Replacements in a minibinder against a molybdopterin synthase catalytic subunit

Target, from Cellvibrionales: MSKEYGLLRQSSKGVGAVVTFIGLVRDLEKDSELRHLFIQHYPKMTEKLIRQTVDESFERWTLKCVSVIHRVGKLMPSDQIVFIGVSAPHRADAFFAGQFIMDFIKTRATLWKRVHYTNRSEWVREKVSDTLAADRWRFTNE

Starting binder, 82 residues: HPRKLTPQEVVAELLRISDELFEEFRRAGLADDPALFMRILRERNEAFMEKYGADYEFRITVRRTADGKLEAAIEPEPVPAQ

The site has two parts. The binder's first strand pairs backbone to backbone with the target strand running from Lys64 to Val72, while its side chains reach the target helix bearing Glu47, Ile50, Arg51 and Val54. The binder's two helices cover the target's Tyr42–Lys44 loop and nearby Phe38, Trp112, Arg114 and Trp123. All structures here are predicted, and the binding outcomes are computed from them rather than measured.

The first design is D55E/Y56Q. Binder Asp55 forms a salt bridge with target Lys74, whose backbone also bonds to that of binder Tyr56, and the tyrosine lies against target Phe38, Val72 and Gly73. With D55E/Y56Q, the predicted association seems to deteriorate. Neither new residue keeps a stable contact. Glutamate retains the charge, so the missing aromatic ring is the likelier cause. The starting binder remains the current lead.

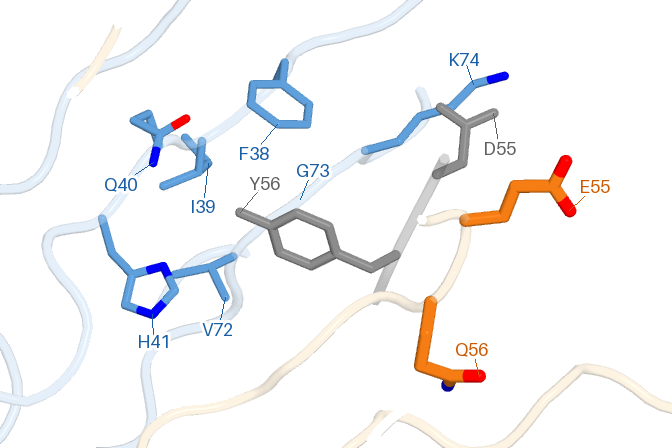
Y56Q and D55E near target Phe38, Val72, Gly73 and Lys74, with old side chains gray, new ones orange and target residues blue. Each close-up shows one of several predicted models, with close polar atoms joined by dashes; the text goes by what most predictions agree on, which may be fewer bonds.

In L41M/T65S, the outgoing Leu41 rests on target Tyr42 and Thr65 on target Cys65. Under this variant, interaction with the target is predicted to be disfavoured. Met41 shifts to target Pro43, Ser65 only grazes its surroundings, and binder Ser18 leaves Tyr42. Thinner cover over Tyr42 or the loss of threonine's strand-favouring branch could be responsible.

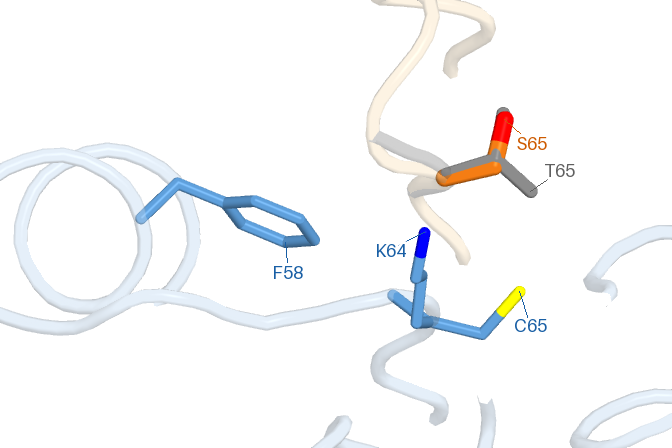
T65S beside target Phe58, Lys64 and Cys65.

R42K/R64K/E77V changes binder Arg42, which lies on target Trp123, Arg64, which pairs with target Asp55, and Glu77, which pairs with target Arg71. Scoring it suggests essentially unchanged binding. Both lysines keep the arginines' contacts, while Val77 gives up the salt bridge. A long cation may be enough at 42 and 64, and the Arg71 pairing looks dispensable. The current lead stays.

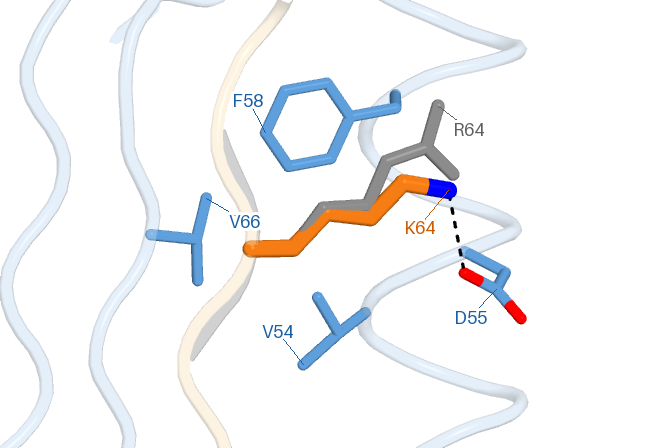
R64K with target Val54, Asp55, Phe58 and Val66.

Next is P34E/F58I. Binder Pro34 touches target Ala133 and Trp137, and binder Phe58 meets target Val72 through both backbone and side chain. Engineered into the current lead, the pair roughly preserves predicted binding, and is not kept. Glu34 finds no lasting partner, but Ile58 retains both interactions, suggesting that another hydrophobic residue can serve there.

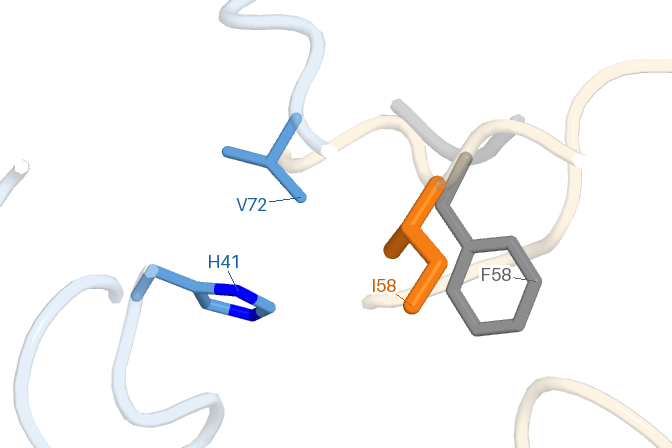
F58I next to target His41 and Val72.

P34V/E57Q revisits Pro34 and neutralises binder Glu57, which only brushes target Arg71, Val72 and Lys74. When you put these into the binder, computed affinity holds about level. Val34 touches target Leu132, and Gln57 bonds to the Lys74 backbone and lies against target Leu75. The proline's contacts again appear to matter little. The current lead is unchanged.

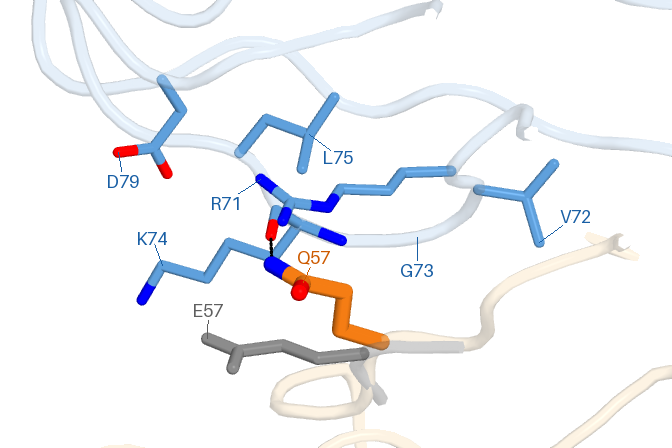
E57Q near target Arg71, Lys74 and Leu75.

A35D/D55K/E57Q repeats the glutamine, replaces the binder's uninvolved Ala35, and reverses the charge of its Asp55, the partner of target Lys74. With these replacements, the modelled association seems to improve, and this becomes the current lead. Asp35 forms a salt bridge with target Arg125, Lys55 has no stable partner, and Gln57 makes only glancing contact. The new bridge may help, but no replacement is isolated. The old pairing with Lys74 is evidently not required.

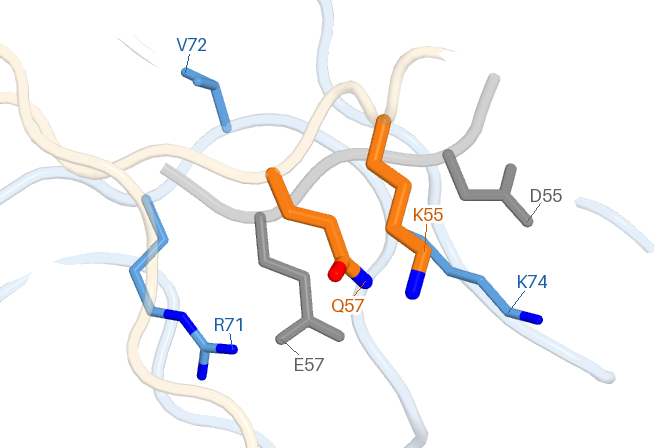
E57Q and D55K near target Arg71, Val72 and Lys74.

F22R/N45F alters two binder helix residues that by now only skim the target, Phe22 at Tyr42 and Asn45 at Gln40. Under this variant, interaction is predicted to be favoured, and both are carried forward. Arg22 hydrogen-bonds to Tyr42, while Phe45 settles against target Gln40, Tyr42, Pro43 and Trp112. The ring plausibly fills a largely nonpolar space that asparagine left open, though the arginine may share the credit.

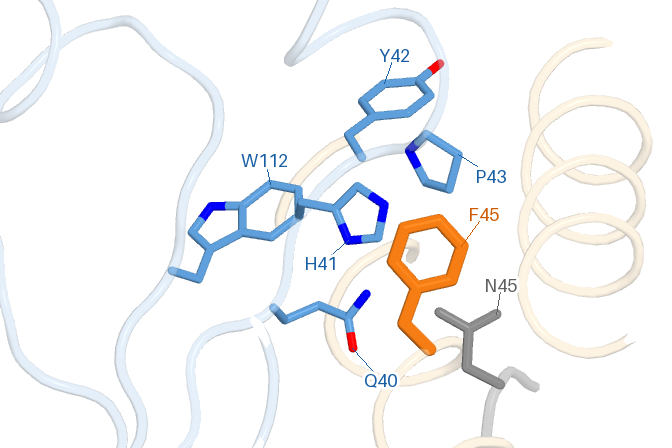
N45F among target Gln40, His41, Tyr42, Pro43 and Trp112.

In S18Q/F37L, both outgoing binder residues lie against target Tyr42. Scoring the pair suggests much poorer binding. Gln18 still touches the tyrosine, but Leu37 hardly reaches it. The fit around this ring may be exacting, with glutamine too bulky or leucine too small, although the modest contact changes do not fully explain so large a drop.

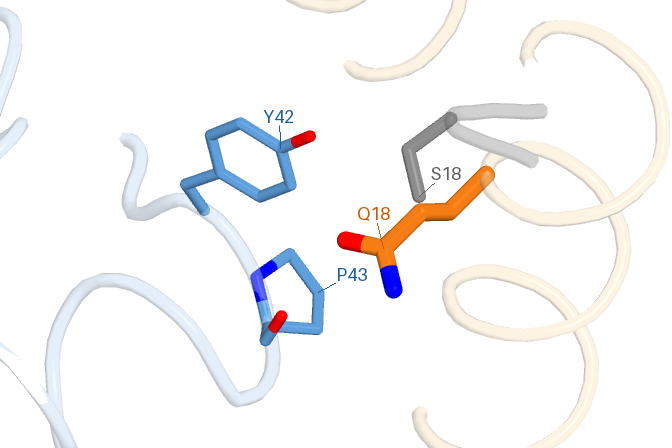
S18Q beside target Tyr42 and Pro43.

E43Y/E46R/K69E includes a single interface residue, binder Glu46, which forms a salt bridge with target Arg114 and a hydrogen bond with target Trp123. Engineered into the current lead, the set loosens predicted binding. Arg46 still lies against both but brings a like charge to Arg114, and Tyr43 and Glu69 stay clear of the target. Repulsion is conceivable, but this design cannot separate it from effects of the other replacements on the binder itself.

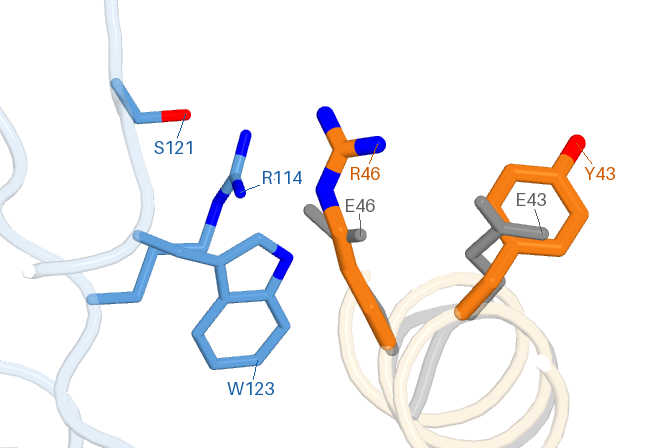
E46R and E43Y near target Arg114, Ser121 and Trp123.

L15E/G53P replaces binder Leu15, which covers target Pro43 and Lys44, and Gly53, a loop residue without a lasting contact. When you put them into the binder, expected affinity falls. Glu15 keeps only Pro43 and forms no salt bridge with Lys44, and Pro53 stays off the target. The hydrocarbon parts of these target residues probably prefer leucine, and proline may also strain the binder's loop.

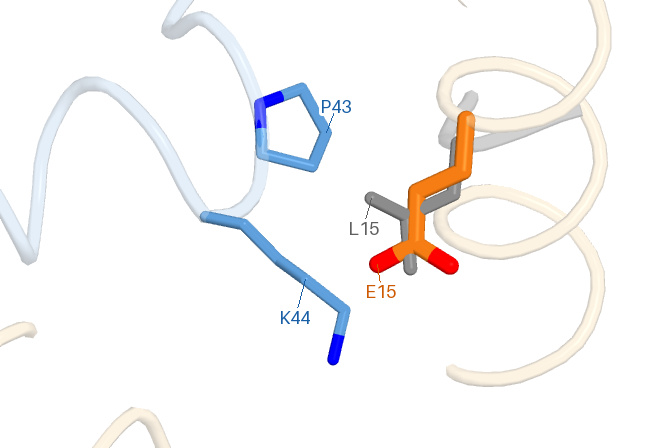
L15E against target Pro43 and Lys44.

M49S/F58Q makes two binder residues polar: Met49, on target Phe38, and Phe58, on target Val72. With this pair, the predicted association seems to deteriorate. Ser49 still touches Phe38 and bonds to target Gln40, whereas Gln58 keeps only the backbone bond. Since isoleucine kept the side-chain contact and was tolerated, lost hydrophobic cover of Val72 is a reasonable explanation, perhaps alongside the shorter residue at 49.

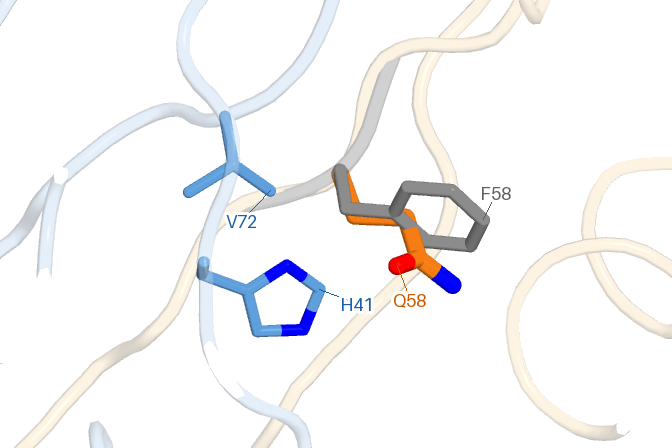
F58Q next to target His41 and Val72.

For V62Q/L70E, binder Val62 starts against target Ile50 and Val54, and Leu70 against target Arg51. Under this variant, interaction is predicted to be largely unaffected, so the current lead stands. Gln62 keeps those contacts and the backbone bond to target Val68. Glu70 pairs with Arg51 but sits near the negative target Asp55, so attraction and repulsion may cancel.

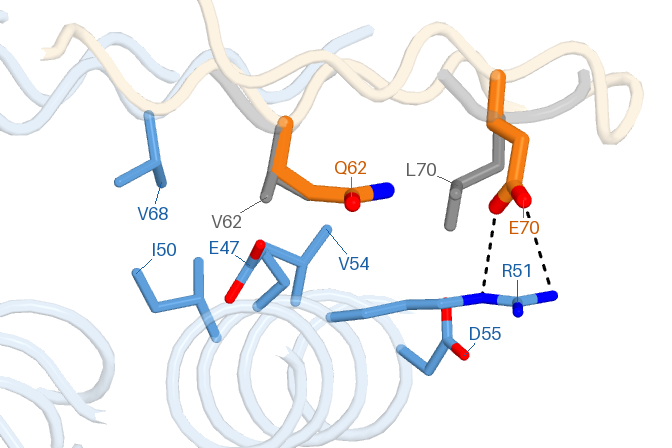
V62Q and L70E near target Ile50, Arg51, Val54, Asp55 and Val68.

I74A/E77M replaces binder Ile74, on target His41, and Glu77, the partner of target Arg71. Scoring it suggests little change in binding, and it is not adopted. Ala74 touches target Glu47 instead, and Met77 lies along Arg71 with no charge to pair. As with valine at 77, that salt bridge seems expendable.

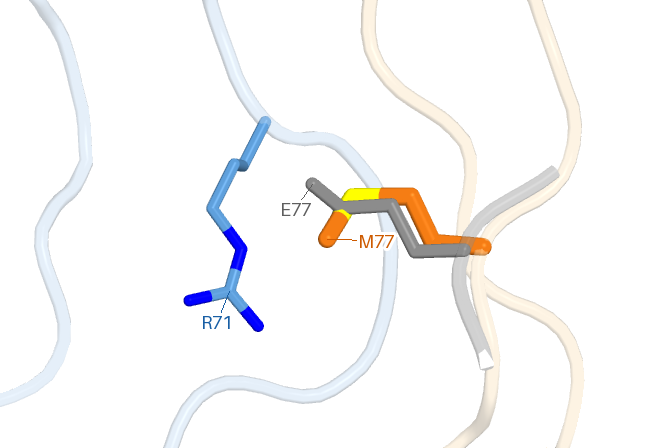
E77M alongside target Arg71.

D35A/F45K/T65R changes binder Asp35, now without a stable partner, Phe45, nestled against target Tyr42, Pro43 and Trp112, and Thr65, on target Cys65. Engineered into the current lead, these replacements greatly loosen predicted binding. Ala35 is uninvolved, Lys45 and Arg65 make only faint contact, and binder Leu14, Ser18 and Arg42 lose their places around the same patch as Phe45. Exchanging that ring for a flexible, charged chain is the likeliest cause, though Arg65 may contribute.

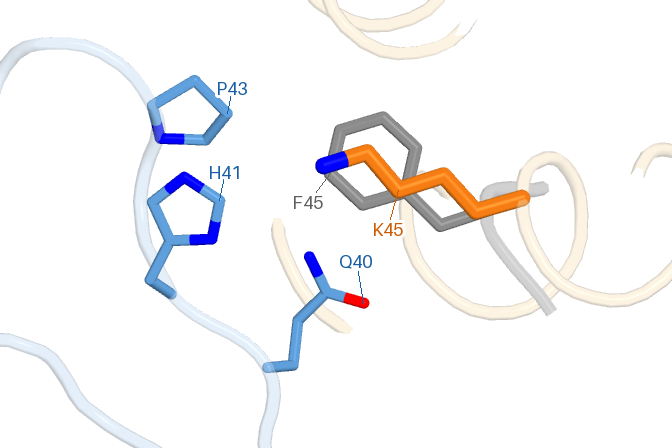
F45K near target Gln40, His41 and Pro43, with the old binder laid onto the new pose.

E46R/G53K returns to binder Glu46, partner of target Arg114 and Trp123, and to the uninvolved Gly53. When you put this pair into the binder, predicted affinity rises, making it the current lead. Arg46 lies on Trp123, still close to the positive Arg114, and Lys53 has no stable contact. Binder Met38 gains target Thr110. The contacts do not explain the gain well. E46R has now appeared in both a poorer and a better design, so its companions probably tip the balance.

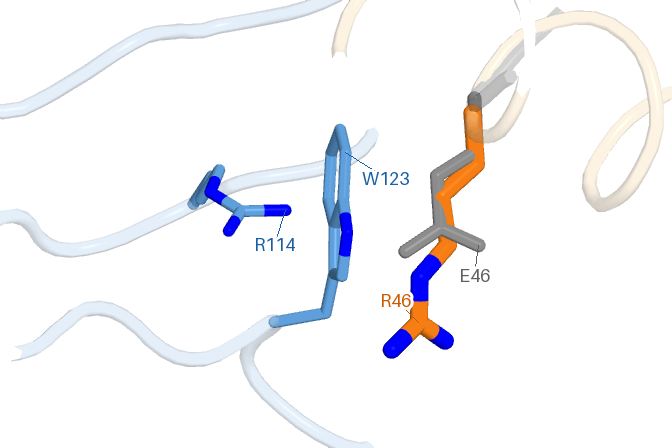
E46R by target Arg114 and Trp123, with the old binder laid onto the new pose.

F45V/R59F/R64I replaces binder Phe45 in its aromatic patch, Arg59 on target Ile69 and Arg71, and Arg64, which pairs with target Asp55 and rests on target Phe58. With these, the predicted association seems to deteriorate sharply. The binder can no longer be placed reliably, so new contacts cannot be read. Valine is probably too small at 45, and isoleucine cannot supply the charge that lysine preserved at 64, but blame cannot be apportioned.

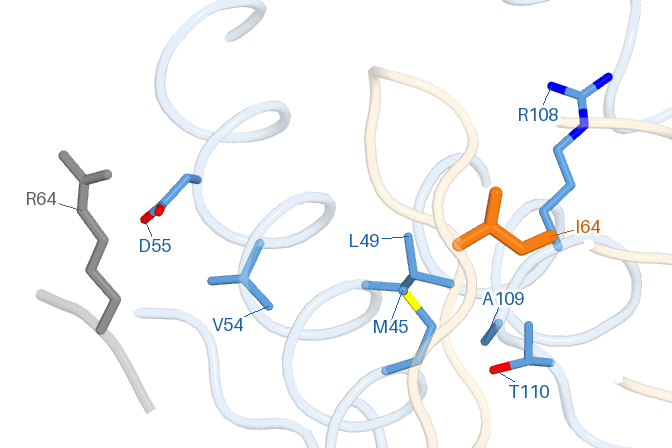
R64I with target Met45, Leu49, Val54, Asp55 and Arg108 to Thr110, the variant laid onto the earlier design's pose.

F45Y/F58I adds a hydroxyl to the binder ring on target Tyr42, Pro43 and Trp112, and retries isoleucine against target Val72. Under this variant, interaction is predicted to be strongly disfavoured. Both residues keep their contacts and Tyr45 adds target Gln40, while binder Pro80 slips from its packing on target Lys74, which hardly explains the drop. F58I was tolerated in an earlier background, so suspicion falls on the hydroxyl, which may be costly to bury.

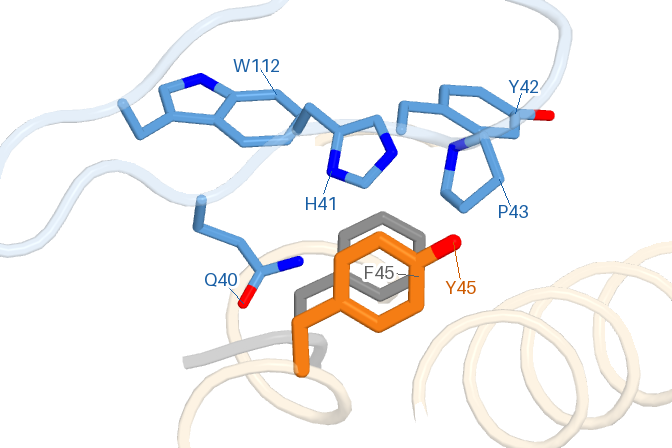
F45Y among target Gln40, His41, Tyr42, Pro43 and Trp112.

L15G/P80V removes binder Leu15 from target Pro43 and Lys44, and Pro80 from target Lys74 and Met76. Scoring it suggests poorer binding. Neither new residue holds a contact. Glycine offers no side chain and tends to weaken helices, so this agrees with L15E in pointing to leucine, although the released tail could also matter.

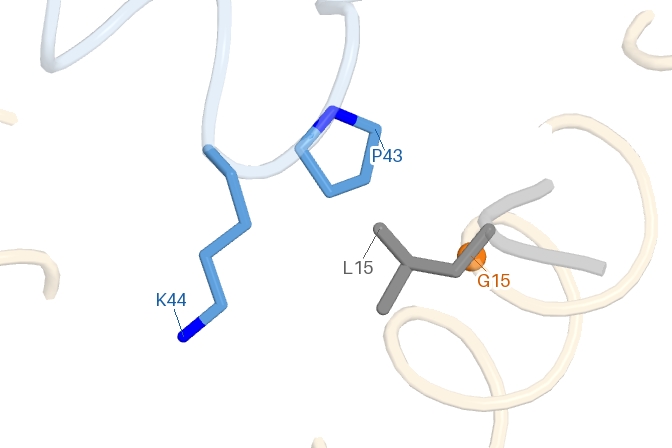
L15G beside target Pro43 and Lys44.

The best design overall carries F22R/A35D/N45F/E46R/G53K/D55K/E57Q. It is predicted to bind far better than the starting binder, with a confidently modelled interface.

Final binder: HPRKLTPQEVVAELLRISDELREEFRRAGLADDPDLFMRILRERFRAFMEKYKAKYQFRITVRRTADGKLEAAIEPEPVPAQ

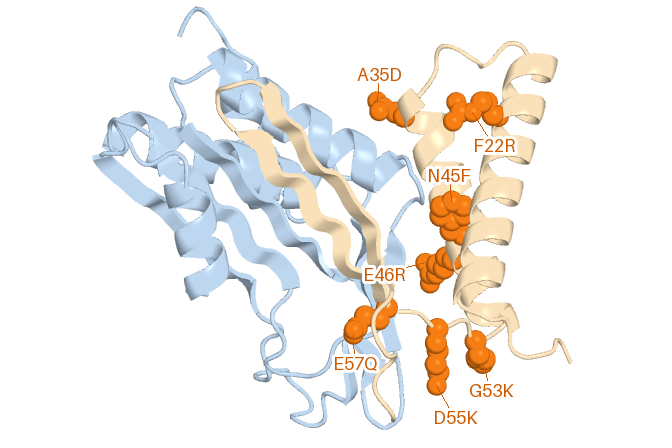
The whole final complex, with the target pale blue, the binder pale orange and side chains that differ from the start as orange spheres.

The predictions favour a binder that closely encloses target Tyr42 and Pro43 while pairing its strand with the target's Lys64–Val72 backbone. Phenylalanine at binder position 45 is the clearest preference, since every design with lysine, valine or tyrosine there fares far worse, though always with other replacements. Around it, the favoured binder has Leu15 on Pro43 and Lys44, a small Ser18 and Arg22 bonding to Tyr42, and Phe37 and Leu41 retained. Toward the strand, the predictions favour Tyr56 over target Phe38, a hydrophobic residue at 58 on target Val72, arginine or lysine at 64 opposite target Asp55, and threonine at 65.

Binder positions 34, 62, 70, 74 and 77 appear tolerant, and salt bridges from 46, 55 and 77 are not needed for good predicted binding. What the predictions discourage is shrinking the nonpolar side chains at binder positions 15, 37, 45, 56 and 58 or making them polar, and crowding the target's Tyr42.